# Side-chain preferences of a minibinder against a peptidoglycan binding-like domain-containing protein

An arginine, with its long aliphatic stem and positively charged tip, stands out among the aromatic and aliphatic residues of the surface examined here. It belongs to the target, a peptidoglycan binding-like domain-containing protein from Streptomycetaceae. The binder is a 70-residue miniprotein of two helices joined by a loop.

Target sequence: MALTRLTKTLLGTLTAAALGIGTLAGATAATAAPAQQASTQTVTIQAVNNLGLNTAEAKSAQCYVRDAAPVGKYNPGPIDGRLGTNSWKAWQLFLNDRGHNAGTVDGVVGPNTIRGLQRFLVSIGYDTGGIDGVAGTKTRAAWKAFANLGGGWC

Starting binder sequence: NEEDEEDKKLKKKLVKLIEKSYKKIMKKIEEIENSGDEELPKLIKELQILLMMFSDLIFMYKMADRKLNQ

Co-folded model of the target and the binder:
Amino acid sequence: MALTRLTKTLLGTLTAAALGIGTLAGATAATAAPAQQASTQTVTIQAVNNLGLNTAEAKSAQCYVRDAAPVGKYNPGPIDGRLGTNSWKAWQLFLNDRGHNAGTVDGVVGPNTIRGLQRFLVSIGYDTGGIDGVAGTKTRAAWKAFANLGGGWC
Amino acid sequence: NEEDEEDKKLKKKLVKLIEKSYKKIMKKIEEIENSGDEELPKLIKELQILLMMFSDLIFMYKMADRKLNQ
């Protein structure tokens, strides 16, 4: 089927409208990846890394990613204020879906994950002190400010 | 208080970011209109990313606005 200019515009526009609240493409991708949610019970205990957030702020970060569109795609595990493997897998997947290149979705908070987080925080107007893959003072301050926006995301 | 001032500051930044995001979306749509079939799959994926980021900005703006207007 050949796409004309008008057909390309309609396809782009329809995809855009569909993506605004969990599009057919986004919903299909979420449906096609249930295995990530199924593996939460088999995850070995990993070190919690809140990147300086207190318990309420870490719960806020978990709620934000849980509720991000498409709803149901990002499962941070329990909203417990402990950013462990499941929480960081959810954040990595979210960051990758937004083009921030957080690296592998493995729950490991390495330099690629930190750069992905820094790109996200910069994209919404925070100063991270650069995109260097190091969670320094400015990055942690930006992360904290994001978690506290509007009294938190929960 | 300090939380309200941070929310006002972020809300003002979000308005600018939403405007920039809208302009990026419109430019990407124009690029899709002018593209060949070989380029189209990549451009559609890029548009999808831009739309998800736009939705994120709107959600953040709504949350900041909710608190300031309670």

Each round makes one change to the baseline, the best design up to that point, and compares the variant with it. All structures are models, and computation rather than measurement decides whether a change strengthens binding, weakens it or leaves it alone.

## Round 1: Asp56Gln

Binder Asp56, on helix 2, becomes a longer, neutral glutamine. The starting design cannot be placed reliably on the target, so the aspartate's partners are unknown. Predicted affinity decreases. The variant's placement is also uncertain, and although the lost charge may matter, no contact confirms this.

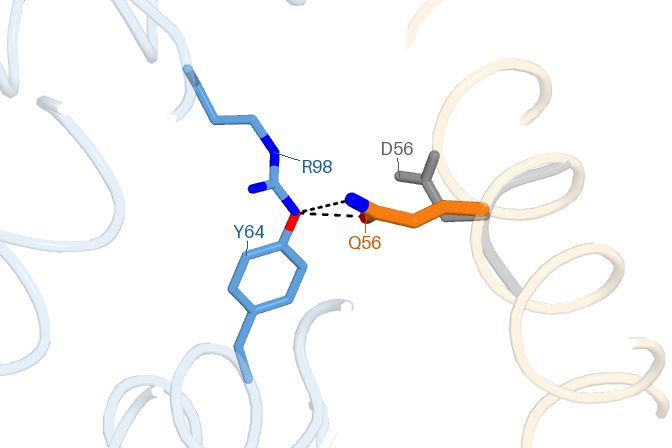
Asp56Gln near target Tyr64 and Arg98, with the old binder laid onto the new pose, the old side chain gray, the new one orange and target residues blue. Each close-up shows one of several predicted models, with close polar atoms joined by dashes; the discussion ignores those that don't recur across predictions.

## Round 2: Arg66Ala

Arg66, near the end of binder helix 2 and likewise without assignable contacts, is cut back to alanine. The result is a decrease in predicted affinity. With neither design dependably docked, the structures offer no explanation.

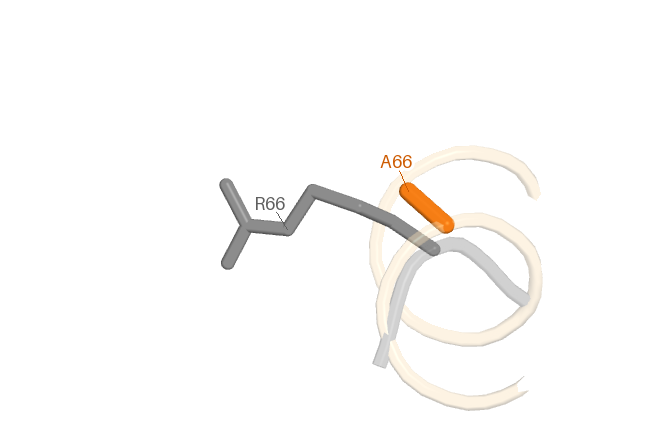
Arg66Ala, with the old binder laid onto the new pose and no target residue near enough to draw.

## Round 3: Ile29Val

On binder helix 1, Ile29, whose partners are unresolved, loses one carbon to become valine. Predicted affinity is essentially unchanged. The binding mode remains undefined, and the starting design is kept.

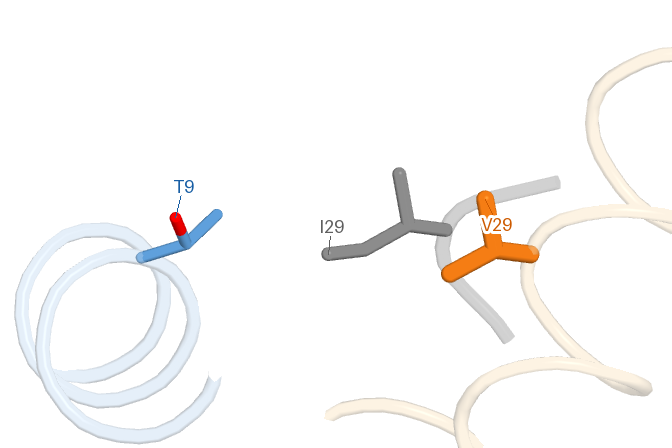
Ile29Val beside target Thr9.

## Round 4: Lys13Ile

Isoleucine replaces binder Lys13, a charged helix 1 residue with no established contact. Predicted affinity decreases. This variant also lacks a trustworthy pose, so the loss cannot be traced to the interface.

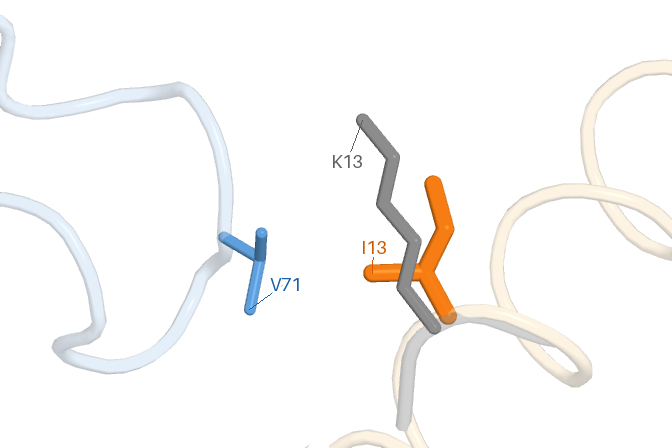
Lys13Ile near target Val71, with the old binder laid onto the new pose.

## Round 5: Met52Leu

Met52 on binder helix 2, whose contacts are equally uncertain, becomes leucine. Predicted affinity increases greatly, and the variant becomes the baseline.

The binder now has a defined position, with Leu52 resting against target Ala69 and Arg98. Leucine is hydrophobic like methionine but branched and less flexible, so it may fit between the alanine methyl group and the arginine stem at a lower conformational cost.

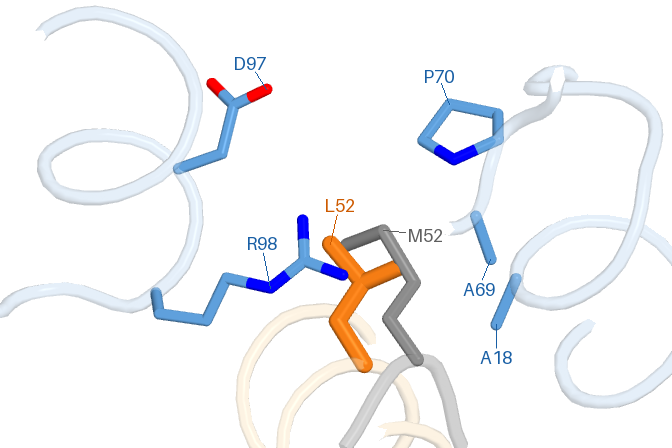
Met52Leu among target Ala18, Ala69, Pro70, Asp97 and Arg98.

## Round 6: Arg66Tyr

In the new baseline, binder Arg66 donates a hydrogen bond to the backbone of target Gly150. With tyrosine in its place, predicted affinity decreases sharply, and the complex can no longer be modelled with confidence. Since alanine also fares worse here, a long, flexible, positively charged donor may be what reaches this backbone best. Arg66 stays.

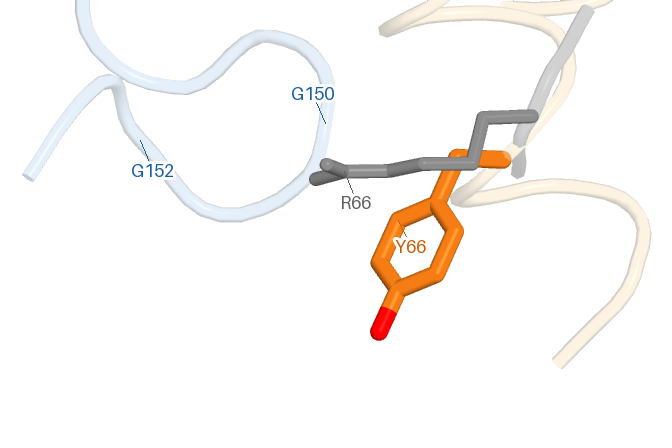
Arg66Tyr beside target Gly150 and Gly152.

## Round 7: Met60Trp

Tryptophan replaces binder Met60, which extends from helix 2 into a hydrophobic patch formed by target Ile124, Tyr126, Phe146, Leu149 and Trp153. A large decrease in predicted affinity follows, and the change is dropped. The variant has no reliable pose. Although the patch is nonpolar, a rigid indole is probably too bulky for the space available.

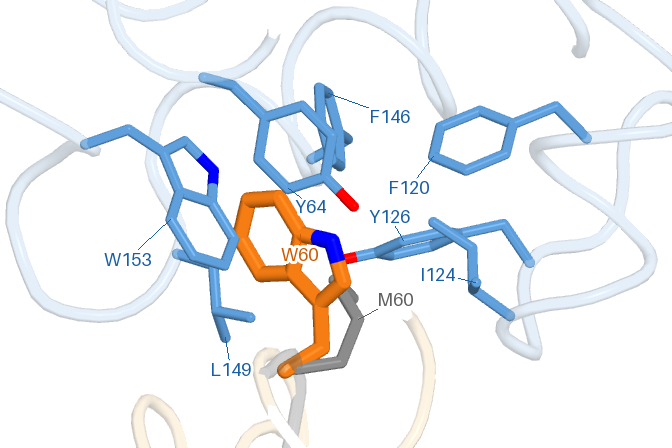
Met60Trp laid onto the earlier design's pose, among target Tyr64, Phe120, Ile124, Tyr126, Phe146, Leu149 and Trp153.

## Round 8: Met53Gln

Met53 on binder helix 2 lies against target Arg98 and is changed to glutamine. Predicted affinity increases, and Gln53 joins Leu52 in the baseline.

Glutamine keeps the contact with Arg98 and adds a hydrogen bond to its backbone, while binder Asp56 also settles against this arginine. The gain plausibly comes from an amide that offers polar bonding at nearly the reach of methionine.

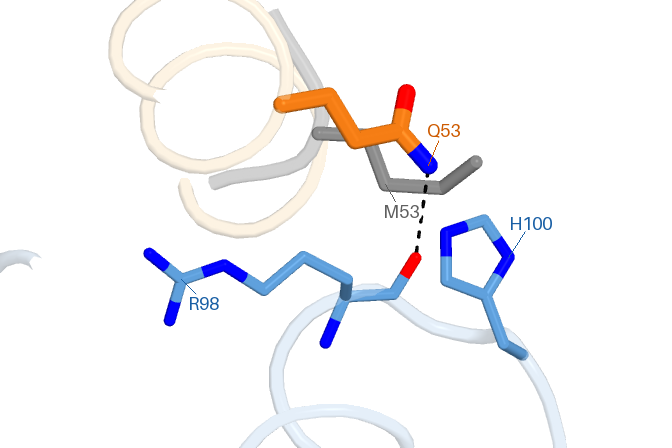
Met53Gln with target Arg98 and His100.

## Round 9: Phe59Lys

Binder Phe59, on helix 2, touches target Tyr64, Asp67 and Trp153. When lysine replaces it, predicted affinity increases, and the change is carried forward.

Of these partners Lys59 retains only Trp153. Binder Asp56 gains a hydrogen bond to target Tyr64 and gives up its packing against Arg98. A flexible cation may suit the neighbourhood of acidic Asp67 better than a phenyl ring does, although no salt bridge between them appears.

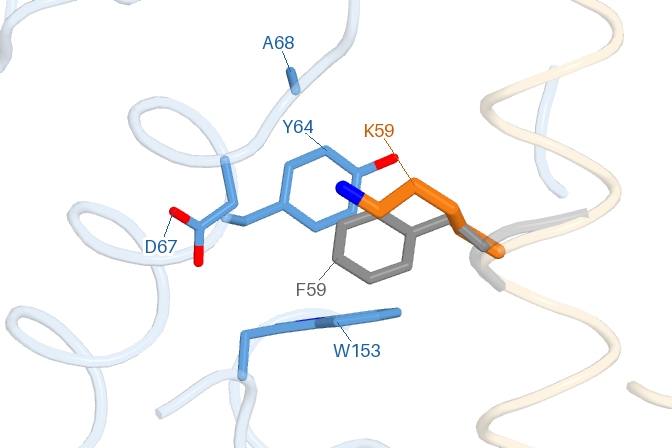
Phe59Lys among target Tyr64, Asp67, Ala68 and Trp153.

## Round 10: Gln48Ser

Gln48 on binder helix 2, which contacts target Thr15, is shortened to serine. Predicted affinity holds about level, and the baseline stands.

Serine finds no lasting partner. Binder Glu33 loses its hydrogen bond to target Thr9, and binder Leu51 leaves target Thr15 and Leu19, while binder Asp56 regains its packing against target Arg98. Either the lost contacts contribute little or the regained one offsets them.

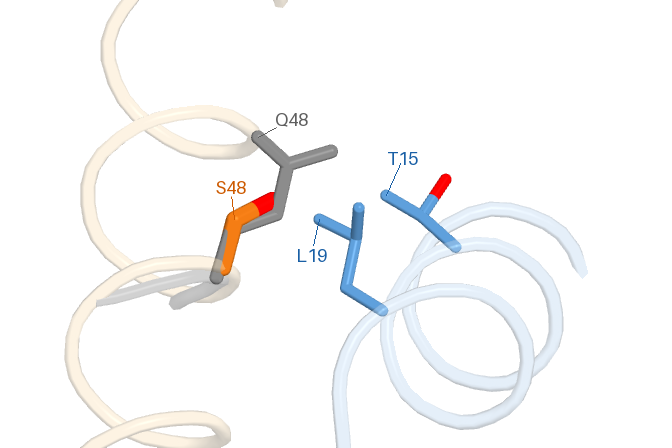
Gln48Ser near target Thr15 and Leu19.

## Round 11: Lys59Arg

Binder Lys59, resting on target Trp153, is exchanged for arginine. There is no appreciable difference in predicted affinity, so lysine remains.

Arg59 touches target Tyr64, Asp67 and Trp153 and hydrogen-bonds to the Tyr64 backbone. Binder Ala64 meets target Leu149, and binder Asp56 trades its hydrogen bond to target Tyr64 for packing against Arg98. That both basic residues perform alike suggests that charge or flexibility matters more here than extent of contact.

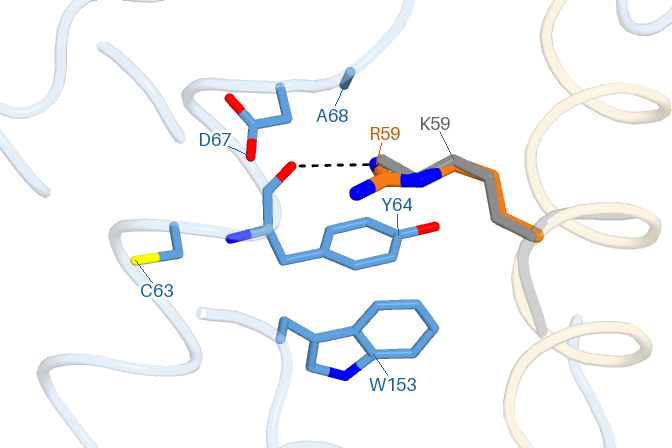
Lys59Arg near target Tyr64, Asp67 and Trp153, with the old binder laid onto the new pose.

## Round 12: Met60Val

Binder Met60, still against target Ile124, Tyr126, Phe146, Leu149 and Trp153, now becomes valine. Predicted affinity increases, and Val60 enters the baseline.

Valine touches only target Tyr64 and Ile124, but its neighbours rearrange. Binder Lys59 hydrogen-bonds to the Tyr64 backbone, binder Met63 moves from target Gly150 and Trp153 onto Tyr64, and binder Asp56 exchanges its bond to Tyr64 for packing against target Arg98. Taken with the tryptophan result, this suggests that a compact side chain lets helix 2 seat more favourably.

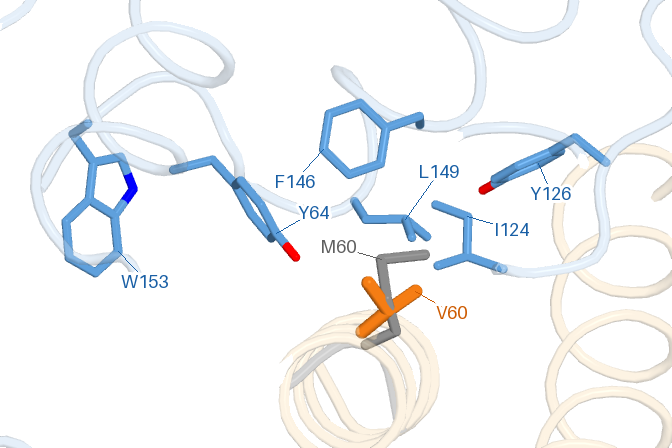
Met60Val among target Tyr64, Ile124, Tyr126, Phe146, Leu149 and Trp153.

## Round 13: Leu51Val

Leu51 on binder helix 2 leans on target Ala16 and Leu19. Substituting valine leaves predicted affinity much the same, and leucine is kept. The shorter side chain makes no persistent contact, which suggests that this stretch of the target contributes little.

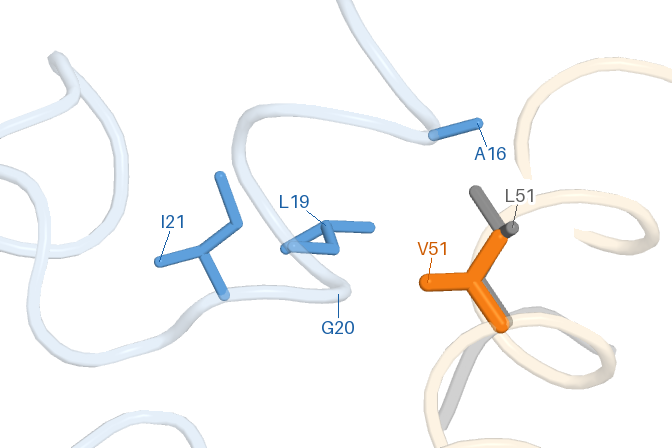
Leu51Val near target Ala16, Leu19, Gly20 and Ile21.

## Round 14: Ser35Asn

Ser35 in the binder's loop, which forms a backbone hydrogen bond with target Lys8, becomes asparagine. Predicted affinity scarcely moves, and serine stays. Asn35 has no stable partner, so the bond appears dispensable, perhaps because water readily replaces it.

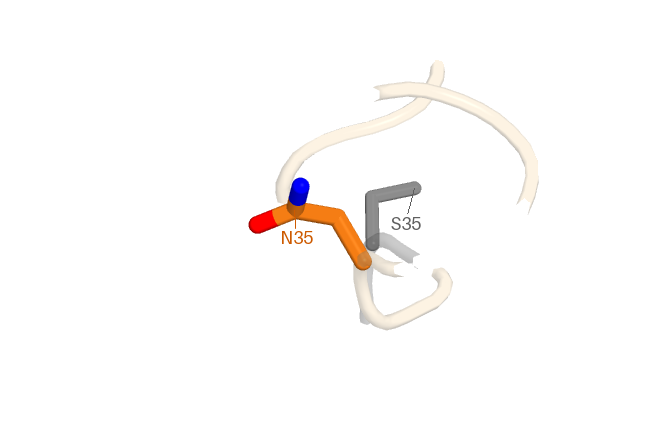
Ser35Asn, with the old binder laid onto the new pose and no target residue within drawing distance.

## Round 15: Leu17Ser

Serine replaces Leu17, which meets target Ile124 from binder helix 1. Predicted affinity is about the same, and the change is not adopted. Ser17 only grazes target Ser123, and the binder shifts on the target. That movement may compensate for the lost hydrophobic contact, making the leucine's own contribution hard to judge.

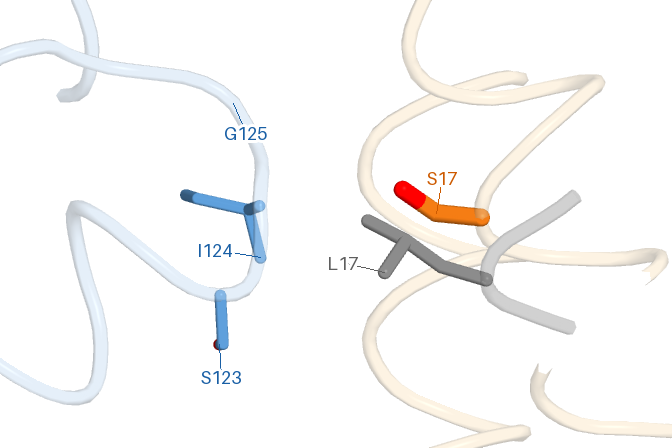
Leu17Ser beside target Ser123, Ile124 and Gly125.

## Round 16: Ile44Met

Ile44, early in binder helix 2, just brushes target Leu11 and is changed to methionine. The effect on predicted affinity is negligible, and isoleucine is retained. Despite its greater reach, methionine makes no consistent contact, as might be expected at the margin of the interface.

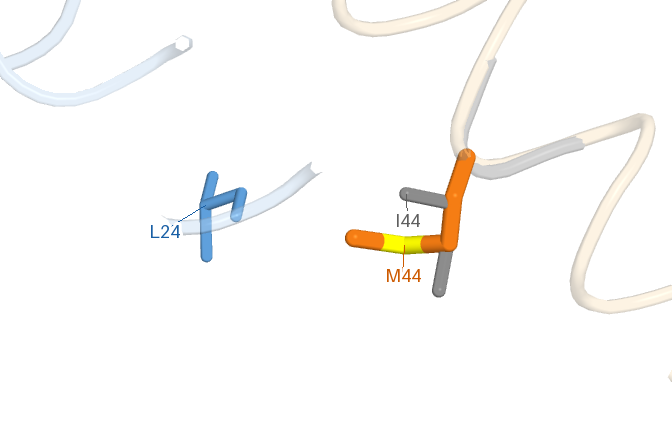
Ile44Met near target Leu24, with the old binder laid onto the new pose.

## Round 17: Asp56Asn

Binder Asp56 lies against target Phe94, Arg98 and Phe120 and forms a salt bridge with the arginine. It is replaced by asparagine, similar in shape but neutral. Predicted affinity decreases steeply, and aspartate stays.

The variant cannot be docked with any certainty. Both amides tried at this position fare worse than the acid, which points to the negative charge, paired with Arg98, as the feature that matters.

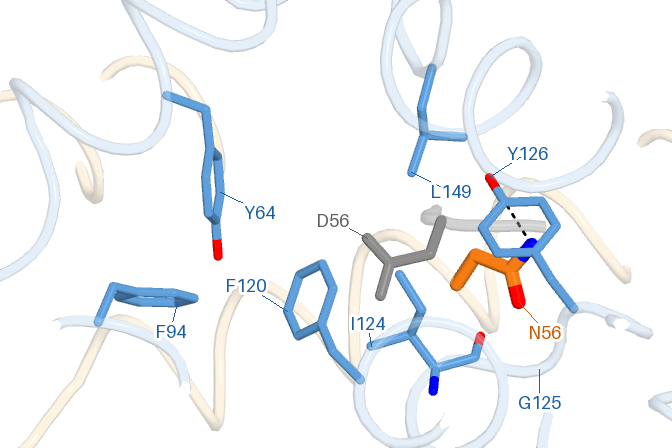
Asp56Asn with surrounding target residues, including Tyr64, Phe94, Phe120 and Ile124.

## Round 18: Ser55Thr

Ser55 on binder helix 2, in glancing contact with target Ala69 and Arg98, becomes threonine. Predicted affinity remains comparable, so the baseline is unaltered. Thr55 sits more firmly against Ala69, but the small added contact apparently brings no net benefit.

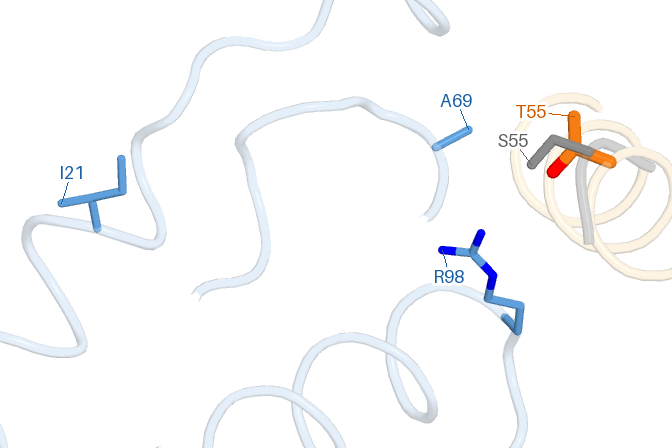
Ser55Thr with target Ile21, Ala69 and Arg98.

## Round 19: Leu47Met

Methionine replaces Leu47, a binder helix 2 residue that only just reaches target Gly12. Predicted affinity neither increases nor decreases appreciably, and leucine is kept. Met47 holds no regular contact with the target, consistent with a peripheral position.

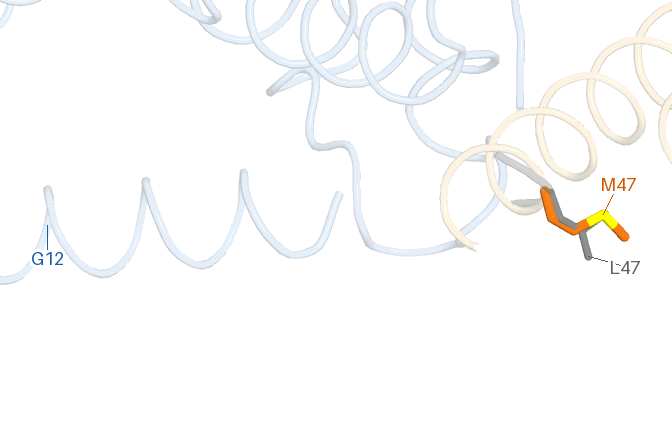
Leu47Met beside target Gly12.

## The resulting design: Met52Leu/Met53Gln/Phe59Lys/Met60Val

The best design of the series is the baseline set in round 12, whose four changes all lie on helix 2. Its predicted affinity is far higher than that of the start, and its interface is modelled with confidence.

Final binder sequence: NEEDEEDKKLKKKLVKLIEKSYKKIMKKIEEIENSGDEELPKLIKELQILLLQFSDLIKVYKMADRKLNQ

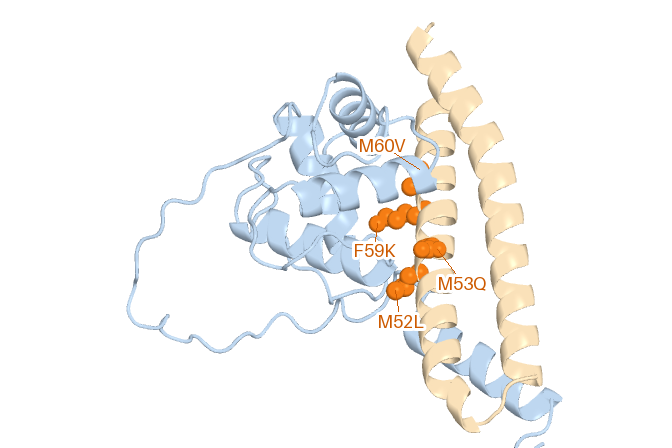
The whole final complex, with the target pale blue, the binder pale orange and the side chains that differ from the start as orange spheres.

## What the target wants from a binder

The predictions favour a helix that engages target Arg98 in several ways at once. Binder position 52 prefers leucine, which lies against the arginine and target Ala69. Position 53 prefers glutamine, which bonds to the arginine's backbone, and position 56 prefers aspartate, which pairs with its charge beside target Phe94 and Phe120.

Further along the binder helix, the models favour lysine or arginine at 59, near target Tyr64, and a compact hydrophobic residue such as valine at 60, against target Tyr64 and Ile124. Arginine is the best of the residues tried at 66. The substitutions at binder positions 17, 29, 35, 44, 47, 48, 51 and 55 make little predicted difference, although each position is tested only once.

The predictions argue against neutralising binder Asp56, placing a large aromatic ring at 60, keeping phenylalanine at 59 and replacing Arg66 with tyrosine or alanine. Isoleucine at 13 is also disfavoured, though without a structural explanation. More contact is not in itself rewarded: at binder positions 59 and 60, predicted affinity increases with side chains that touch less of the target but appear to match it better in charge or size.